The starting design is a 235-residue antibody Fv, modelled with its heavy and light chains lying across helix, strand and loop residues of a DUF2188 domain-containing protein.

Target sequence: MSIFATITDLSSGEVIERLGPFESATEGRTACAKAAGAVLMWQRAGYSWEAKEGGRVYQVPRDTVLEPEQE

Starting design: VH: QVQLQQSGAEVKKPGESLKISCKGSGYTFTSYFIGWVRQMPGKGLEWMGIIRPRDSETRYSPSFQGQVTISADKSISTAYMQWSSLKASDTAMYYCARIFGAGFPPRGDDDDDSAIIWGQGTMVTVSS VL: DIQMTQSPSTLSASVGDRVTITCRASQSIDIQLAWYQQKPGKAPKLLIYQASTLDSGVPSRFSGSESGTEFTLTISSLQPDDFATYYCQQLYDQPFTFGQGTKLEIK

Here is the predicted structure of the unmutated complex.
Amino acid sequence: MSIFATITDLSSGEVIERLGPFESATEGRTACAKAAGAVLMWQRAGYSWEAKEGGRVYQVPRDTVLEPEQE
Amino acid sequence: QVQLQQSGAEVKKPGESLKISCKGSGYTFTSYFIGWVRQMPGKGLEWMGIIRPRDSETRYSPSFQGQVTISADKSISTAYMQWSSLKASDTAMYYCARIFGAGFPPRGDDDDDSAIIWGQGTMVTVSS
Amino acid sequence: DIQMTQSPSTLSASVGDRVTITCRASQSIDIQLAWYQQKPGKAPKLLIYQASTLDSGVPSRFSGSESGTEFTLTISSLQPDDFATYYCQQLYDQPFTFGQGTKLEIK
């Protein structure tokens, strides 16, 4: 399974960077903390882990998230 | 050498306030979380909550929300736990710990420090 | 909250024995589990983090493994220094809950 983390500017909503691929959400969250230069306070947000720090939003899909079926 | 030095043992009466401290040394204090753990006499470990000293963002275990206040002063590399009105049931050993939170720790291969460092504990006794 | 169920509560063993202690999570926690050793009057000491990674300076007789939501701490050949209480803790999602502990006693 390939997971990509997304770094977004909090004020503008623009994507700054994508990190990956990762084999797990754990690897994704670790990479985000390294990119932030700080420990991150993660919270569940729908199908993702989400953390805010330094004016940025870090998002990592959860390992068990299934894509919604489209009709 | 990474160390967490906690304040000394406390003997208090119900209704009194208390603030205990946890001072970090030997590392960049703002790079890690400080977590707090309670251990009542003869009992197991209980997670109380966590703080990021960099910006003082905190999270509490639901059992401790509104019961204690966790804070930090990053200018002196110190985290705190406070009670506004102690109860006899607050009698316990209180530990602080340096943790990375969820995810892999950002450590190098030759890092001699433990991934999670504990303070020595502060014994708090609350009795009439 | 994620519940960590640790077993057994007490374990009697002799020097040289192979010992296993188990923690089960109430939901998936990936590999985000730590094992601690605690001796009376002392702070816990980290043994293993991320289910199977040995912490710096921990003897190689300690190992950790996982299968689904079940996590195991193994001591391959028990030494006198290993008689202590052992705790697991999940670090997957807050609050970062502990198991209730396993007291390892001399037989």

All structures and outcomes here are computed predictions, not measurements. Binder residues carry the prefix H: or L: for the heavy or light chain, and target residues have no prefix. Numbering is sequential along each chain and follows no antibody scheme.

The heavy chain covers the target loop containing V39, L40 and M41. H:F33 rests against all three, while H:I50, H:E57 and H:R59 gather around M41. H:R52 hydrogen-bonds to the V39 backbone, H:R54 forms a salt bridge with E53, and H:F104 in CDR-H3 meets the helix at T30. In the light chain, L:D30 and L:Q32 hydrogen-bond to T26. L:Y92 and L:D93 lie against W49, the former also bonding through its backbone to R29 and the latter pairing with R44. Each mutant is built from and compared with the working design, the best so far, which is initially this one.

Relative to the working design, H:F104Y with L:D93G makes the predicted interaction much weaker. The tyrosine loses the backbone hydrogen bond and most of the packing that phenylalanine has with T30. Glycine, having no side chain, gives up the R44 salt bridge and nearly all contact with W49. New interactions elsewhere, including a salt bridge from H:R52 to E53, do not compensate. Either substitution could account for the decline.

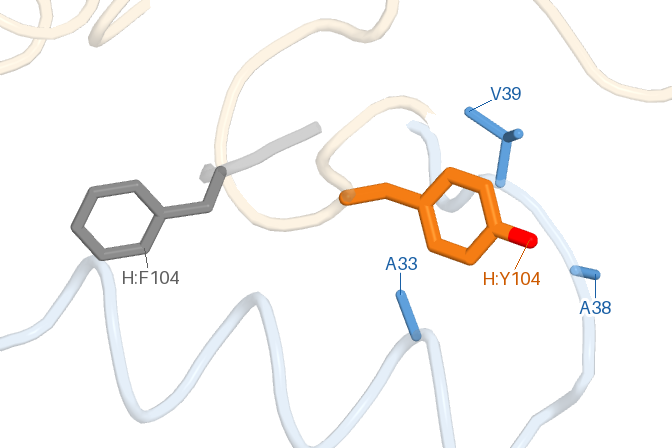
H:F104Y near A33, A38 and V39, with the old binder laid onto the new pose, the old side chain in gray, the new one in orange and target residues in blue. Only one of the repeated predictions is pictured each time, with dashes for its possible hydrogen bonds; the discussion ignores those that don't recur across predictions.

The combination of H:I50Y, H:E57K and H:F100E produces far looser predicted binding than the working design. Beforehand, H:I50 and H:E57 both contact M41, and H:F100 grazes V39. The mutant cannot be placed reliably on the target, so its contacts are unknown. A larger ring and a reversed charge beside M41 may disturb that patch, as may a carboxylate near the nonpolar V39.

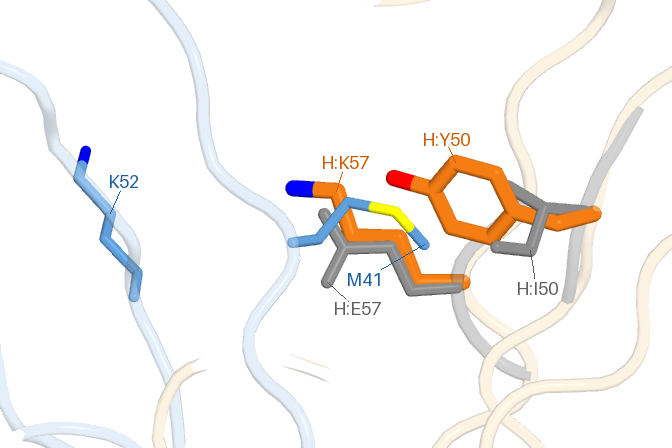
H:I50Y and H:E57K beside M41 and K52, with the mutant laid onto the earlier design's pose.

Introducing H:F33W alone gives a large decline in predicted binding. Phenylalanine at this CDR-H1 position spans V39, L40 and M41, whereas the tryptophan mutant has no dependable binding pose. Both side chains are aromatic, which suggests that the larger indole does not fit the space against this loop.

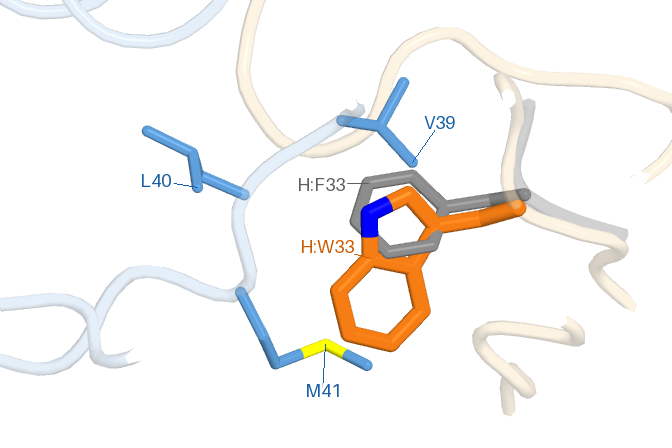
H:F33W beside V39, L40 and M41, with the mutant laid onto the earlier design's pose.

With H:Y32L and L:D30N, the modelled grip on the target tightens. Position H:32 makes only marginal contact with V39 as either residue. In CDR-L1, asparagine stays against T26 and loses the aspartate's hydrogen bond, but it also removes a negative charge close to D63. Relief of that repulsion is a plausible cause, although neither substitution is tested alone. Elsewhere, E53 gains a salt bridge with H:R52 while coming close to the like-charged H:D55. Both substitutions enter the working design.

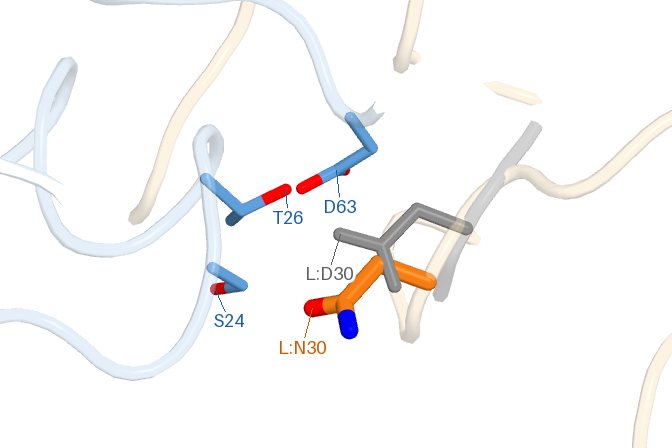
L:D30N with target residues S24, T26 and D63.

The L:Q32E mutant is predicted to outperform the working design. Glutamine at this stage only rests against T26. Glutamate keeps that contact, hydrogen-bonds to T26 and forms a salt bridge with R29. The two side chains are nearly the same size, so the gain probably comes from placing a negative charge beside the helix arginine. L:Q32E is carried forward.

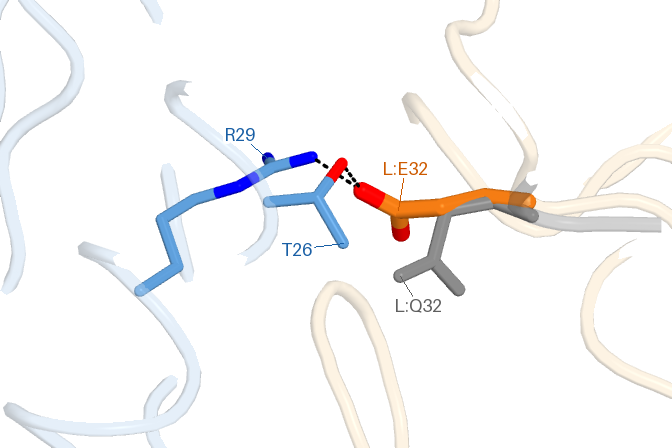
L:Q32E with target residues T26 and R29.

For H:L32Y with H:A102L, the computed interface is worse than that of the working design. The restored tyrosine, like the leucine it replaces, only brushes V39. In CDR-H3, leucine lies against R29 and W42, which alanine scarcely reaches. This added packing does not explain the decline, and its effect cannot be separated from that of the reversion at H:32.

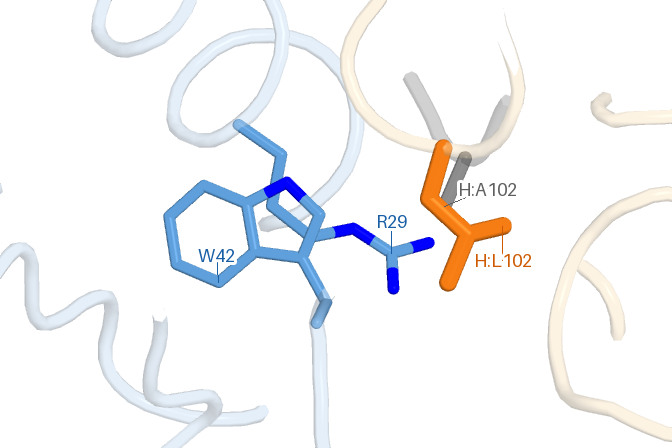
H:A102L with target residues R29 and W42.

Together, H:S31Y, H:R52N and L:E32M make the predicted interaction much weaker. No trustworthy pose emerges. In the working design, H:S31 is peripheral, but H:R52 bonds to the V39 backbone and pairs with E53, and L:E32 engages T26 and R29. Neutral replacements can form neither salt bridge, so the loss of a charged anchor on each chain is a reasonable explanation.

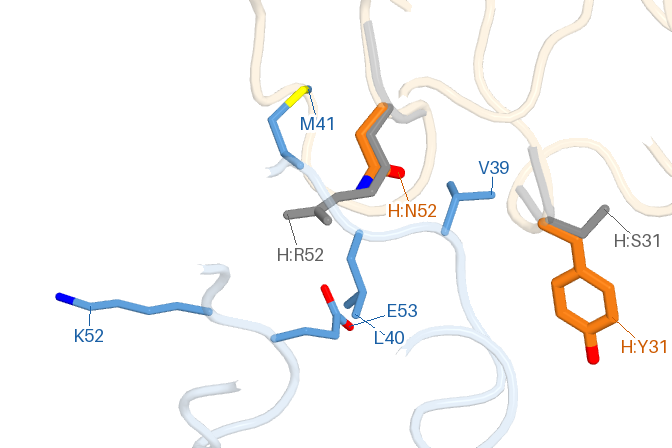
H:R52N and H:S31Y near V39, L40, M41, K52 and E53, with the mutant laid onto the earlier design's pose.

H:E57V with H:A102Q produces predicted binding about equivalent to that of the working design. Valine contacts M41 as glutamate does, suggesting that this contact needs no charge. Glutamine reaches R29 and W42 more fully than alanine, and H:F104 picks up contact with T26. The extra packing brings no net benefit, and neither substitution is kept.

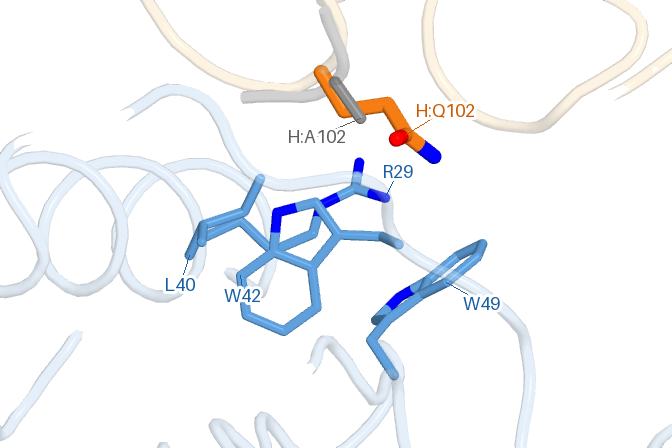
H:A102Q among R29, L40, W42 and W49.

Introducing H:F33L, H:R52K and H:F104Y gives no clear shift in predicted binding. Leucine retains V39 but loses M41, and H:R59 also loses its M41 contact. Lysine preserves the E53 salt bridge and exchanges the arginine's V39 contacts for a hydrogen bond to the backbone of target K52. The ring at H:104 moves from T30 to A33, and L:Q94 gains a hydrogen bond to the W42 backbone. These changes may offset the losses around M41. The working design is unchanged.

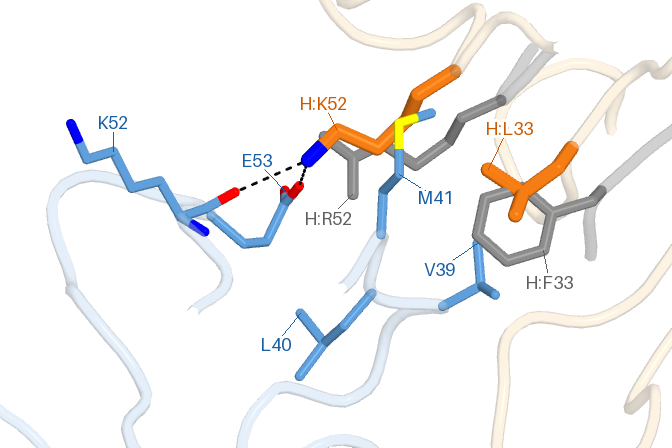
H:R52K and H:F33L near V39, L40, M41, K52 and E53.

With L:N30S, the modelled grip neither tightens nor loosens appreciably. In the current model, asparagine sits at the fringe of S24, T26 and D63. Serine hydrogen-bonds to T26, which H:F104 also comes to touch. The tie suggests that either small, neutral polar residue suits this site and that the hydrogen bond adds little. Asparagine stays.

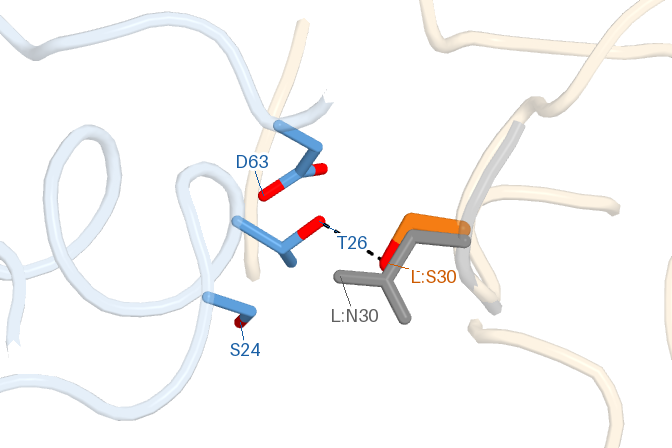
L:N30S with target residues S24, T26 and D63.

The mutant carrying H:S31T, H:L32M and L:Y92R is predicted to underperform the working design. Both heavy-chain positions remain at the margin of V39. Arginine in CDR-L3 keeps the backbone hydrogen bond to R29 and the contact with W49, and adds a salt bridge with D63. It also brings a positive charge close to R29. That repulsion, or the loss of an aromatic partner for W49, may outweigh the new pairing, though the heavy-chain substitutions could contribute.

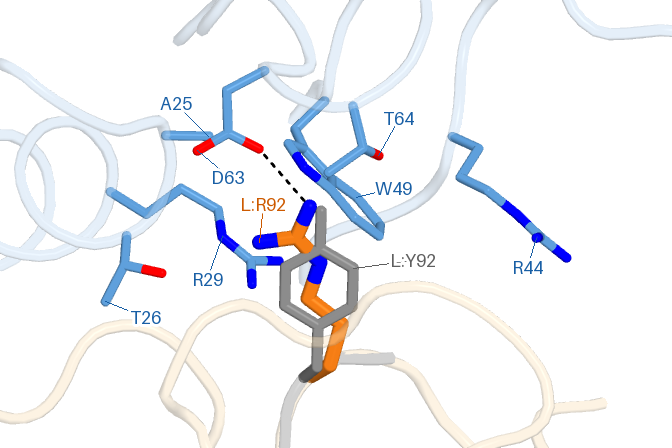
L:Y92R and nearby target residues, including T26, R29, R44, W49 and D63.

For H:R54S, L:E32Q and L:Y92W together, the computed interface is far worse than that of the working design. The mutant's placement is too uncertain to assign contacts. Serine and glutamine remove the charges that pair with E53 and R29, respectively, and tryptophan adds bulk beside W49. L:E32Q undoes a substitution that is favorable on its own, so it probably accounts for part of the loss.

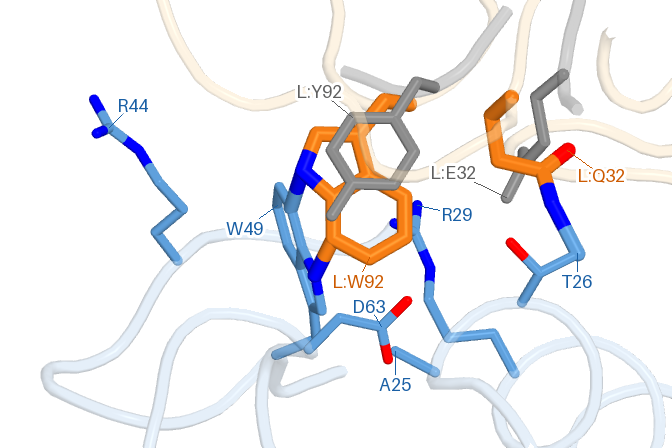
L:Y92W and L:E32Q with nearby target residues, including T26, R29, R44 and W49.

Relative to the working design, H:S31D with H:R59L leaves the predicted interaction about as strong. Aspartate, like serine, only skirts V39. Leucine retains little of the arginine's contact with M41, and H:I50 also loses its packing there, while H:F104 gains contact with T26. These CDR-H2 contacts with M41 appear to be at least partly dispensable. Neither substitution is kept.

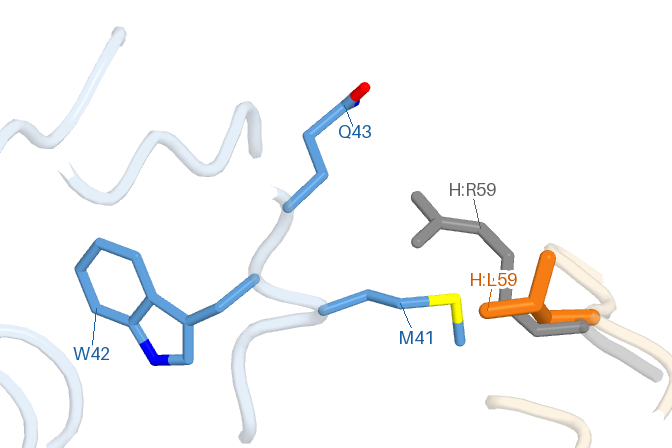
H:R59L with target residues M41, W42 and Q43.

The combination of H:R52K, H:A102L and H:F104Y produces tighter predicted binding than the working design. Lysine keeps the V39 packing and the E53 salt bridge, though not the hydrogen bond to the V39 backbone. H:L102 turns alanine's faint contact with W42 into packing and hydrogen-bonds to it through its own backbone. H:Y104 leaves T30 to lie against A33 and V39, a nonpolar surface that plausibly suits its ring.

Each of these substitutions appears in an earlier mutant that fails to improve. They may depend on one another, or their earlier companions may mask a benefit, so none can be credited alone. All three join the working design.

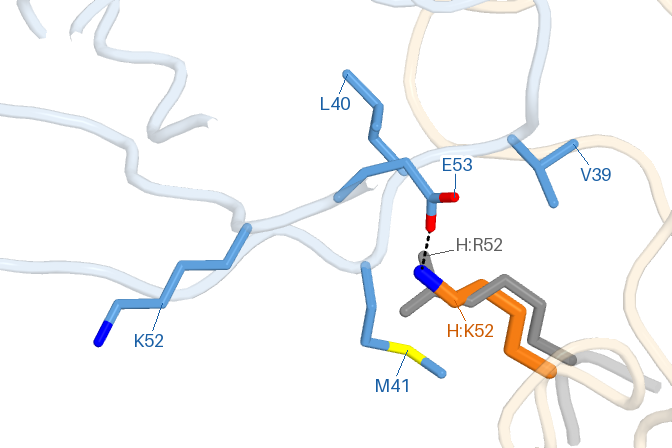
H:R52K near V39, L40, M41, K52 and E53.

Introducing H:F33L and L:Q94N gives a decline in predicted binding. Where phenylalanine covers V39, L40 and M41, leucine holds only V39. The shorter asparagine loses a marginal contact with M41 and stays at the edge of W42. Reduced coverage of the loop is the likelier cause, and in the earlier H:F33L mutant the accompanying substitutions may compensate for it.

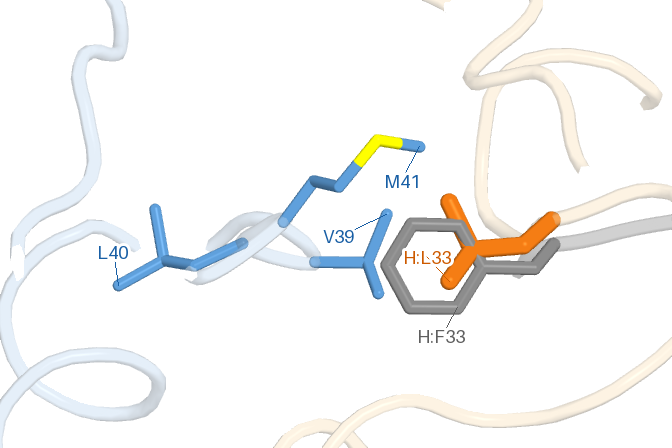
H:F33L beside V39, L40 and M41.

With H:P105F, the modelled grip on the target loosens. Proline sits against T30 in the helix, whereas phenylalanine finds no consistent contact despite its size. New hydrogen bonds from L:N30 to T26 and D63 do not make up the difference. Proline may contribute both by its compact fit and by restraining the CDR-H3 backbone.

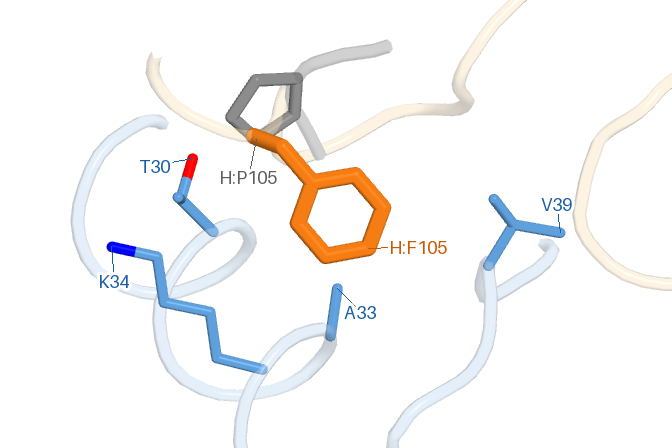
H:P105F with target residues T30, A33, K34 and V39.

The mutant carrying H:I51M and L:Y92L is predicted to underperform the working design by a wide margin. Position H:51 only grazes M41 as either residue. Leucine keeps the tyrosine's backbone hydrogen bond to R29 and its contact with W49, while elsewhere H:Y104 loses its packing with V39 and L:N30 with T26. These modest changes do not fully explain so large a decline. The tyrosine ring may help seat the binder, but an effect of H:I51M cannot be excluded.

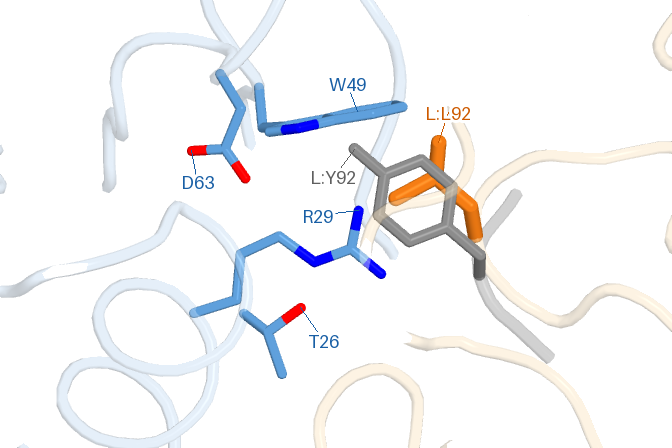
L:Y92L with target residues T26, R29, W49 and D63.

For L:Q27L, the computed interface is about equal to that of the working design. Glutamine has no persistent contact with the target, while leucine reaches L66 near its C terminus. This nonpolar contact is probably too peripheral to matter, and the substitution is not kept.

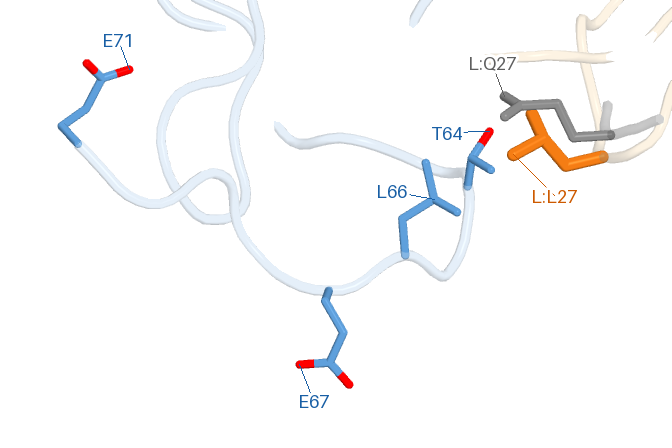
L:Q27L with target residues T64, L66, E67 and E71.

The best design overall carries H:Y32L, H:R52K, H:A102L, H:F104Y, L:D30N and L:Q32E. Its interface is modelled with confidence, and its predicted binding is far better than that of the starting design.

Final design: VH: QVQLQQSGAEVKKPGESLKISCKGSGYTFTSLFIGWVRQMPGKGLEWMGIIKPRDSETRYSPSFQGQVTISADKSISTAYMQWSSLKASDTAMYYCARIFGLGYPPRGDDDDDSAIIWGQGTMVTVSS VL: DIQMTQSPSTLSASVGDRVTITCRASQSINIELAWYQQKPGKAPKLLIYQASTLDSGVPSRFSGSESGTEFTLTISSLQPDDFATYYCQQLYDQPFTFGQGTKLEIK

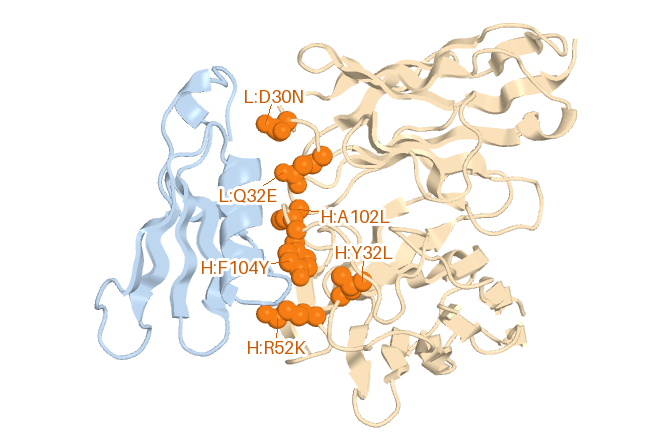
The final complex, with the target in pale blue, the binder in pale orange and the side chains that differ from the start as orange spheres.

Against this target, the predictions favor closely fitted nonpolar packing flanked by complementary charges. On the heavy chain, they favor phenylalanine at H:33 across V39, L40 and M41, and proline at H:105 against T30. Lysine at H:52 beside E53, leucine at H:102 against W42 and tyrosine at H:104 over A33 and V39 are favored as a set. On the light chain, the clearest preference is for glutamate at L:32, which engages T26 and R29. Less direct evidence supports tyrosine at L:92 against W49, aspartate at L:93 opposite R44, and a small, neutral polar residue at L:30 near D63. Positions H:57, H:59 and L:27 appear more tolerant.

The predictions disfavor tryptophan at H:33 and phenylalanine at H:105, each tested alone. Mutants that remove the charges paired with R29, R44 or E53, replace L:Y92, or combine added bulk and altered charge around V39 and M41 also fare poorly, although each carries several substitutions. An extra contact or hydrogen bond at the rim is not by itself enough to improve predicted binding.